The starting design was a 117-residue nanobody directed at a universal stress protein from Alphaproteobacteria. All structures and effects on binding described here came from computational prediction, not from laboratory measurement.

Target sequence: MFKKILHANDGSEGAFRALAEAIEIAKLHGAELHMVSVEEIQWMPGSREEVIGEKELKNHRFEDAIKRAKRQAKKQKLEITTHLLIGHPVKAISEFAKQKGFDVLVIGYVGHSRLHDMLIGGTAERLVRLAPCTVIVVK

Starting binder sequence: QVQLAESGGGLVQPGGSLRLSCSASGGDSYIGIMGWYRQAPGKQRELVASIIVMDSDNTNYADSVKGRFTISRDNVEKRVYLEMNNLKPEDTAVYYCNAWTFDGNYWGQGTQVTVSS

Residues are numbered sequentially along each chain, without an antibody scheme. In the binder's CDR1, Tyr30 lay against target Leu85 and Phe96, and Ile33 against target Trp43. CDR2 gathered around the same tryptophan and reached across target Ile86 to His88 and the helix bearing Ala92 and Glu95. CDR3 met target Glu54, Leu57, Leu84 and Ile86, while framework Tyr37 touched target Glu50. Each step mutated the best design so far, called the reference, and was compared with it.

## Step 1: N58S

Binder Asn58 formed hydrogen bonds with target Trp43 and the backbone of target Ile41. What N58S did, in the prediction, was sharply reduce binding. No reliable pose emerged, but serine was probably too short to reach both partners. The mutation was dropped.

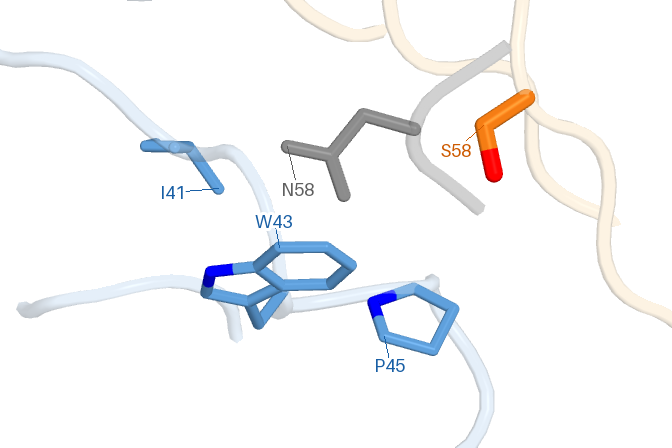
N58S near target Ile41, Trp43 and Pro45, with the old side chain gray, the new one orange and target residues blue. The close-ups each come from a single predicted structure, whose polar contacts are dashed; the text follows the consensus of the predictions, so the two can differ.

## Step 2: T59I and F102L

Binder Thr59 only grazed target Trp43, whereas Phe102 rested on target Leu57, Leu84 and Ile86. Following T59I and F102L, predicted affinity decreased, and neither was kept. The binder's placement became uncertain. Leucine may have covered the hydrophobic patch less fully than a ring, although this step did not separate the two mutations.

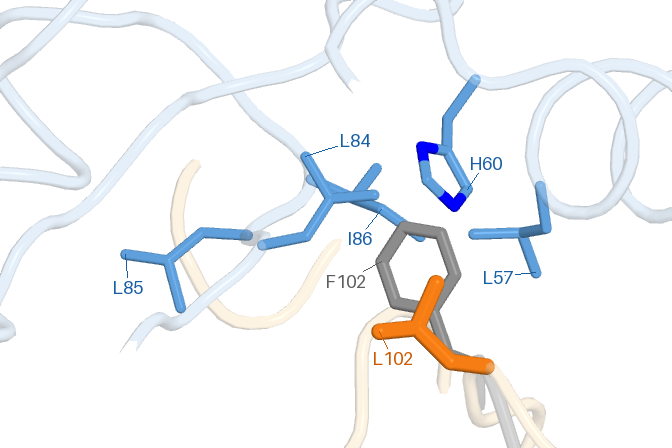
F102L beside target Leu57, Leu84 and Ile86.

## Step 3: G32Y and D55S

Binder Gly32 made marginal contact with target Ile86, and Asp55 lay against target Gly87 and His88. The computed verdict on G32Y with D55S was greatly reduced binding, and the pair was discarded. With no dependable pose, either crowding by tyrosine or the loss of aspartate's contacts remained a possible cause.

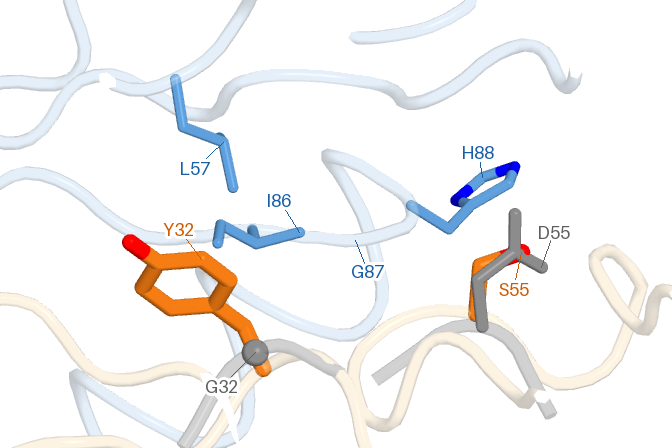
G32Y and D55S laid onto the earlier pose, near target Leu57, Ile86, Gly87 and His88.

## Step 4: F102R

This mutation replaced the binder's phenyl ring over target Leu57, Leu84 and Ile86 with arginine. The modelled complex was likely looser than the reference, which stayed in place. New contacts could not be assigned, but a flexible, charged side chain plausibly suited these aliphatic residues poorly.

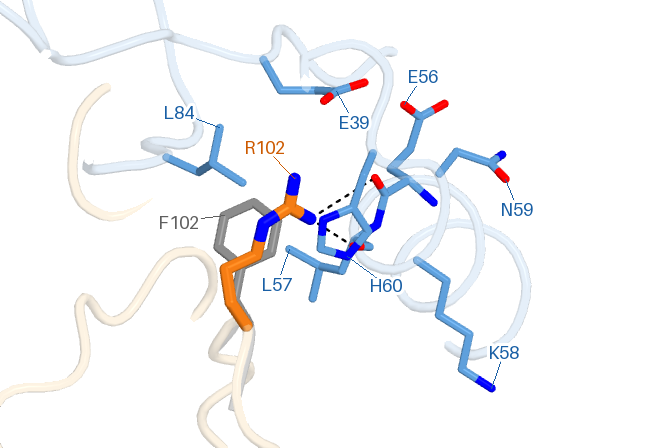
F102R among target Glu39, Leu57, Asn59 and Leu84.

## Step 5: F102Y and N105D

F102Y added a hydroxyl to the same ring, while N105D replaced a binder amide hydrogen-bonded to target Glu54. Relative to the reference, the pair was predicted to bind far worse and was set aside. It yielded no trustworthy pose. Aspartate may have repelled Glu54, or the hydroxyl may have been costly to bury.

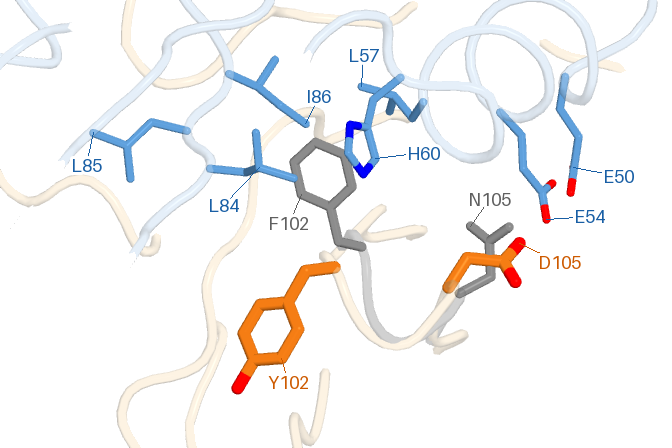
F102Y and N105D laid onto the earlier pose, near target Glu54, Leu57, Leu84 and Ile86.

## Step 6: Y30V

Binder Tyr30 leaned on target Leu85 and Phe96. Y30V was a predicted winner for binding and became the reference. Valine preserved both contacts. Elsewhere, binder Met54 gained target Phe96, and binder Asp55 gained contact with target Lys91 and a hydrogen bond to the backbone of His88. The smaller side chain may have let CDR2 settle closer.

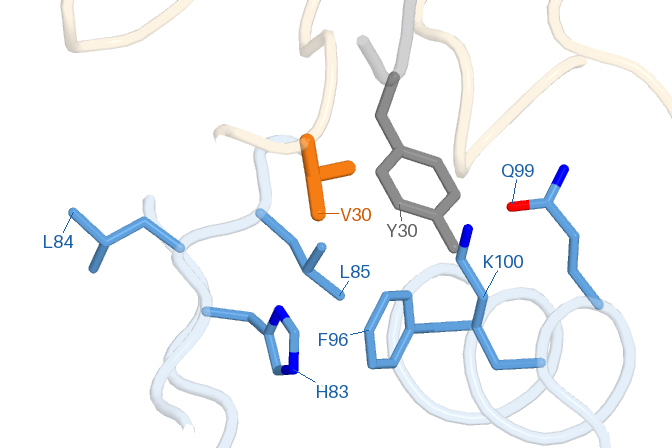
Y30V beside target Leu85 and Phe96.

## Step 7: W100R

In the new reference, binder Trp100 touched target Lys55 and Ile86. The effect of W100R was to reduce predicted binding, so tryptophan stayed. Arginine formed a salt bridge with target Glu54 and a hydrogen bond to the backbone of Glu50, but the pose shifted. Binder Asp55 lost its contact with target Gly87 and its bond to His88, and binder Arg73 lost a salt bridge with target Glu95. In this setting, the local gains apparently did not repay those losses.

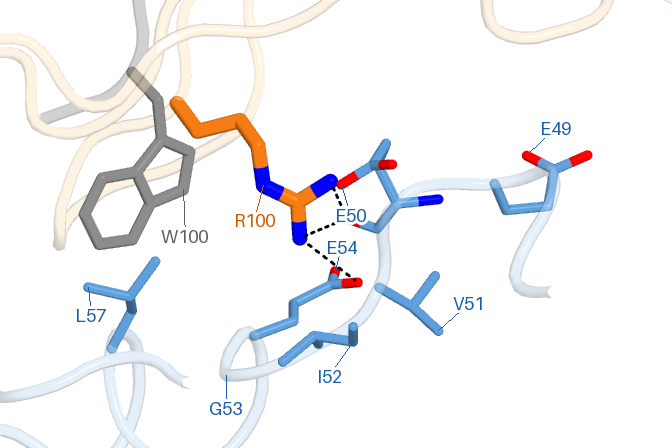
W100R near target Glu50, Glu54 and Leu57.

## Step 8: T59I

Binder Thr59, at the fringe of target Trp43, was now mutated alone. Predicted affinity was about maintained following T59I, and the reference was retained. Isoleucine likewise only brushed Trp43, although the salt bridge from binder Arg73 to target Glu95 disappeared. This suggested that F102L had caused the loss in step 2, albeit in a different background.

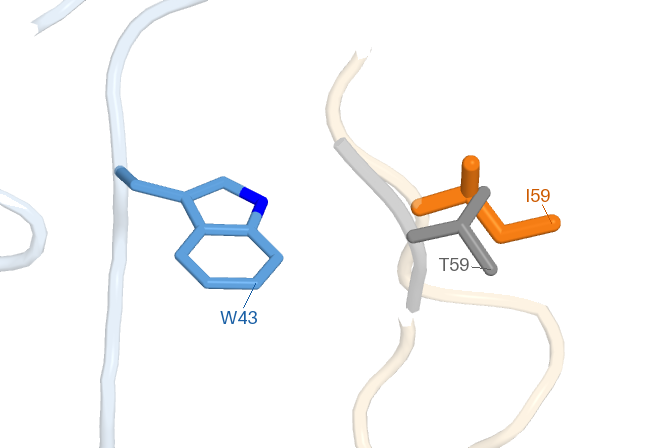
T59I beside target Trp43.

## Step 9: V30I

Binder Val30 contacted target Leu85 and Phe96. The computed verdict on V30I was essentially unchanged binding, and valine remained. Isoleucine kept Phe96 but not Leu85, while binder Ile52 gained target Gly87. The site seemed to accept either branched aliphatic residue.

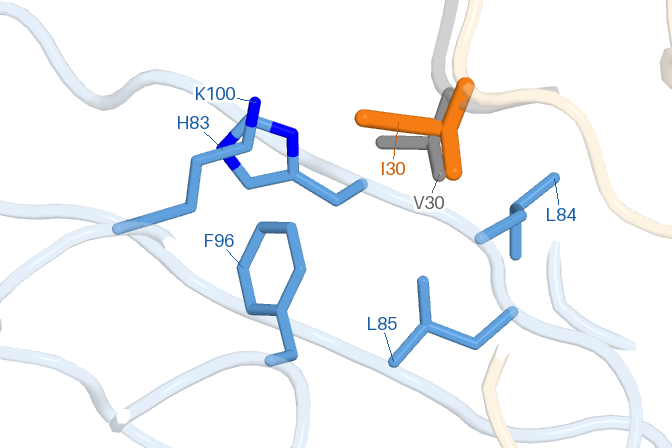
V30I beside target Leu85 and Phe96.

## Step 10: I52Y

Binder Ile52 bridged target Trp43 and Ile86. With I52Y, the complex was predicted to be much looser, and the mutation was rejected. No convincing arrangement was found. The space between these hydrophobic target residues may have been too confined for a long ring with a polar tip.

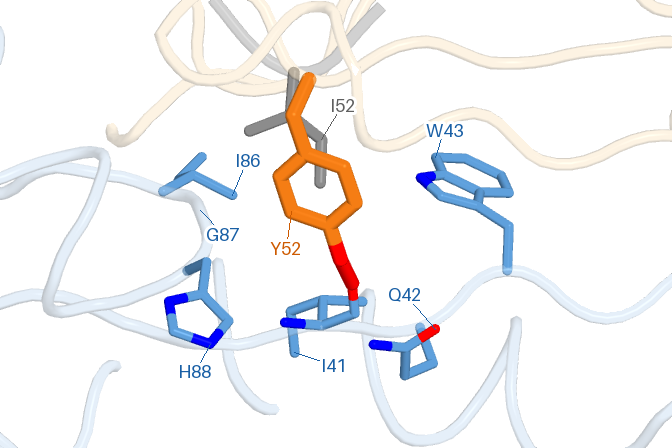
I52Y among target Ile41, Trp43 and Ile86.

## Step 11: M54T

Binder Met54 lay along the target helix at Ala92, Glu95 and Phe96. Relative to the reference, M54T was expected to bind far worse, and methionine was kept. The variant could not be placed reliably. Short, branched threonine presumably lacked the reach and flexibility to follow the helix surface.

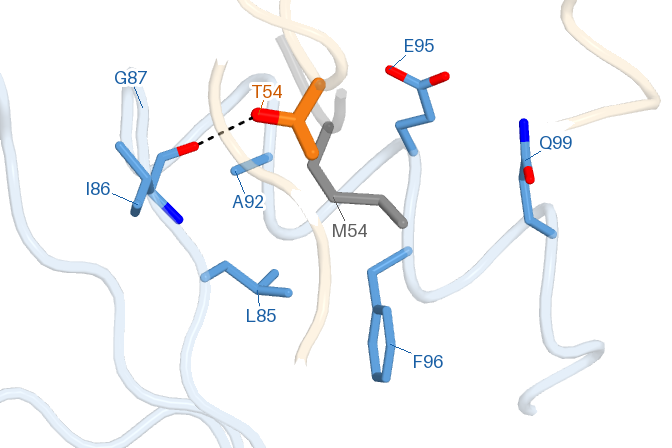
M54T near target Ala92, Glu95 and Phe96.

## Step 12: I33T

Binder Ile33 also touched both Trp43 and Ile86 of the target. I33T was a heavy loser for predicted binding and went no further. Its contacts were unresolved, but a smaller side chain carrying a hydroxyl probably disrupted the nonpolar cluster shared with binder Ile52.

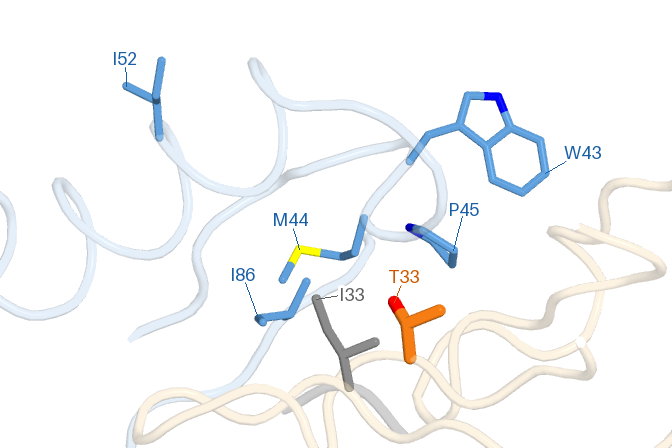
I33T near target Trp43, Pro45 and Ile86.

## Step 13: G32P and F102W

Binder Gly32 scarcely reached target Ile86, while Phe102 covered target Leu57, Leu84 and Ile86. Together, G32P and F102W boosted predicted binding, and both entered the reference.

Proline now rested against Ile86. Tryptophan kept Leu84 and Ile86, extended to target Glu39 and Asn59, and formed a hydrogen bond to the backbone of Leu84. Proline may have stiffened CDR1, and the indole offered a broader face and a donor that phenylalanine lacks. Neither mutation was tested alone, so the credit belonged to the pair.

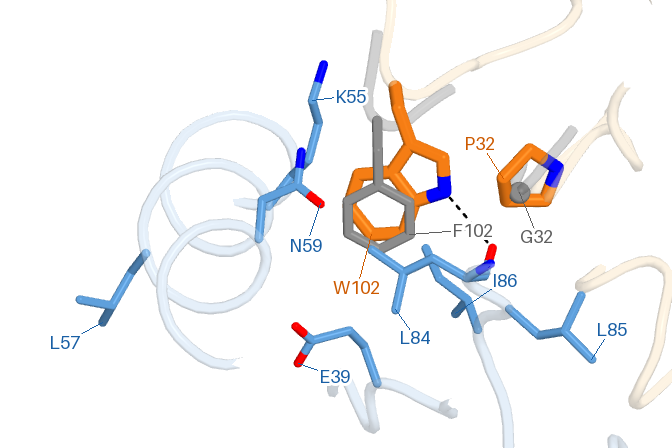
G32P and F102W with target Glu39, Asn59, Leu84 and Ile86.

## Step 14: W100R

With Pro32 and Trp102 present, binder Trp100 contacted target Val51, Ile52, Lys55 and Ile86. Following W100R, predicted affinity increased, and this variant became the reference.

Arginine ran along target Gly53, Lys55 and Leu57 and donated a hydrogen bond to the backbone of Lys55. Binder Pro32 gained target Leu57, binder Tyr37 gained target Gly53, and binder Arg45 bonded to the backbone of target Ile52. The contrast with step 7 suggested that the neighbouring mutations had allowed arginine to fit this loop without disturbing CDR2.

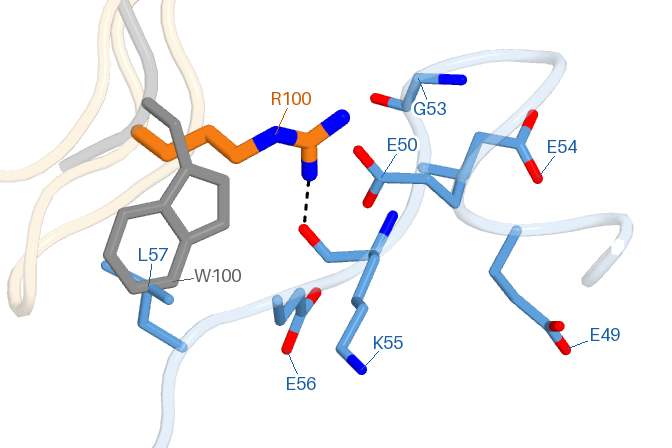
W100R alongside target Gly53, Lys55 and Leu57.

## Step 15: P32D and T59S

Binder Pro32 sat on target Leu57 and Ile86, and Thr59 still skimmed target Trp43. The computed verdict on P32D with T59S was much weaker binding, and both were dropped. No clear pose remained. A carboxylate beside two hydrophobic residues seemed the likelier cause, though a contribution from T59S could not be excluded.

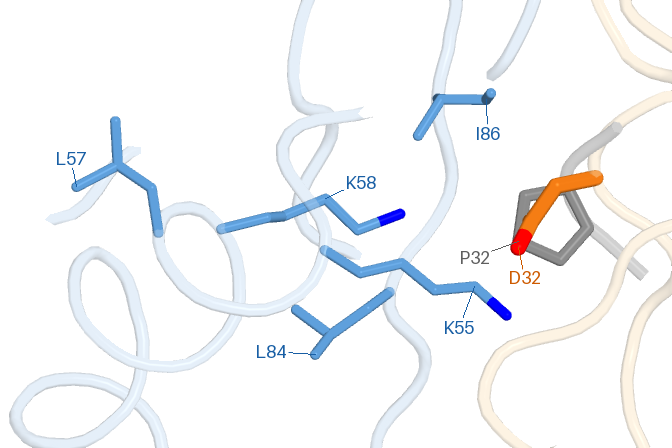
P32D near target Leu57, Leu84 and Ile86.

## Step 16: R100Y

Binder Arg100 followed target Gly53, Lys55 and Leu57. The modelled complex bearing R100Y was likely looser, so arginine was retained. In a shifted pose, tyrosine touched target Arg48 and Ile52 and bonded to the latter's backbone. Binder Arg73 gained a hydrogen bond to target Gln99, but binder Pro32 lost target Leu57, and binder Tyr37 lost target Glu50 and Ile52. Accommodating the ring apparently cost more than it returned.

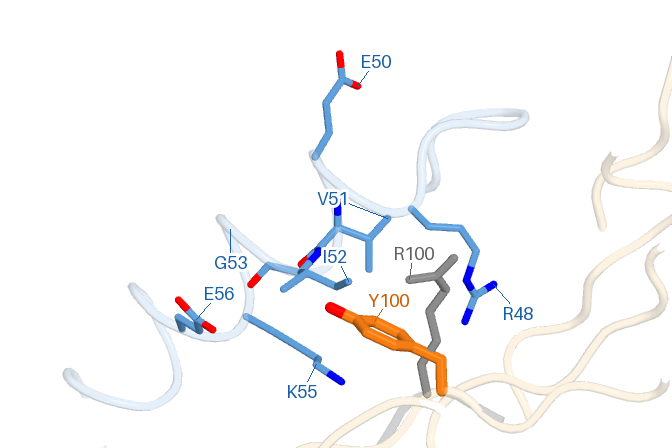
R100Y near target Arg48, Ile52 and Lys55.

## Step 17: R100D

This mutation put aspartate where binder Arg100 had bonded to the backbone of target Lys55. Relative to the reference, R100D was predicted to bind far worse and was discarded. Its position on the target was indeterminate. Aspartate could not donate the same hydrogen bond, and the target's nearby glutamates may have repelled it.

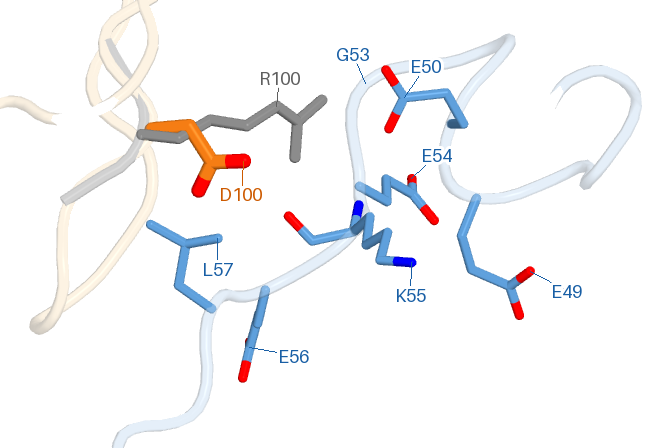
R100D laid onto the earlier pose, near target Glu50, Glu54, Lys55 and Glu56.

## Step 18: T101W

Binder Thr101 made only glancing contact with target Leu57. T101W was a loser for predicted binding by a wide margin and was not adopted. Tryptophan touched Leu57 just as lightly, so the contacts did not explain the result.

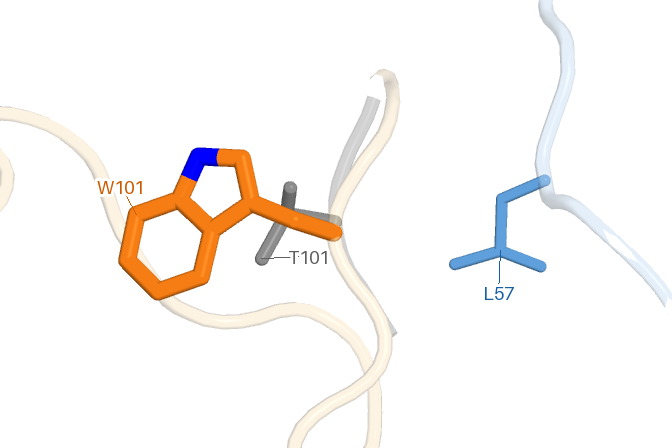
T101W beside target Leu57.

## The resulting design

The best design was the reference established in step 14: QVQLAESGGGLVQPGGSLRLSCSASGGDSVIPIMGWYRQAPGKQRELVASIIVMDSDNTNYADSVKGRFTISRDNVEKRVYLEMNNLKPEDTAVYYCNARTWDGNYWGQGTQVTVSS

It carried Y30V, G32P, W100R and F102W and was predicted to bind far better than the starting design, with moderate confidence in the modelled interface.

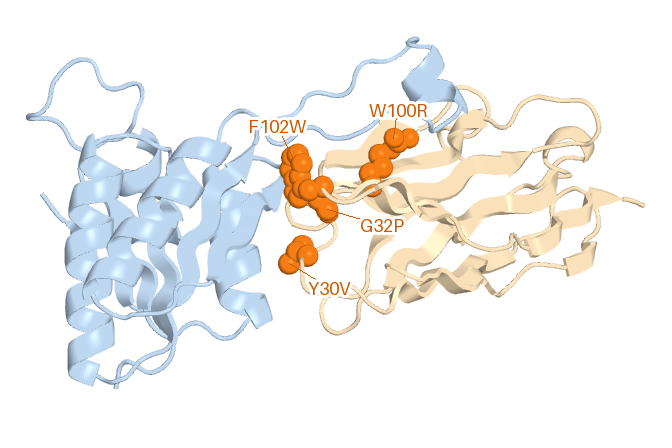
The final complex, with the target pale blue, the binder pale orange and side chains that differ from the start as orange spheres.

## What the target favored

The predictions favored nonpolar coverage of target Trp43 and Ile86 by binder Ile33 and Ile52, with Asn58 supplying a hydrogen bond to Trp43. A long, flexible methionine at binder position 54 suited the target helix. At position 30, valine fared better than tyrosine beside target Phe96, and isoleucine did about as well as valine.

Binder Pro32 and Trp102 were favored as a pair over target Leu57, Leu84 and Ile86. Arginine was preferred at position 100 only once that pair was present. In the final model, binder Arg100, Trp102, Asp55 and Asn105 all bonded to the target's backbone, as did framework Tyr37, Arg45 and Leu47.

The predictions argued against shorter polar residues at binder positions 33, 54 and 58, tyrosine at 52, tryptophan at 101, arginine at 102, and tyrosine or aspartate at 100. Aspartate at 32 or 105, tyrosine at 32 or 102, leucine at 102 and serine at 55 were also suspect, although each was tried only alongside another mutation.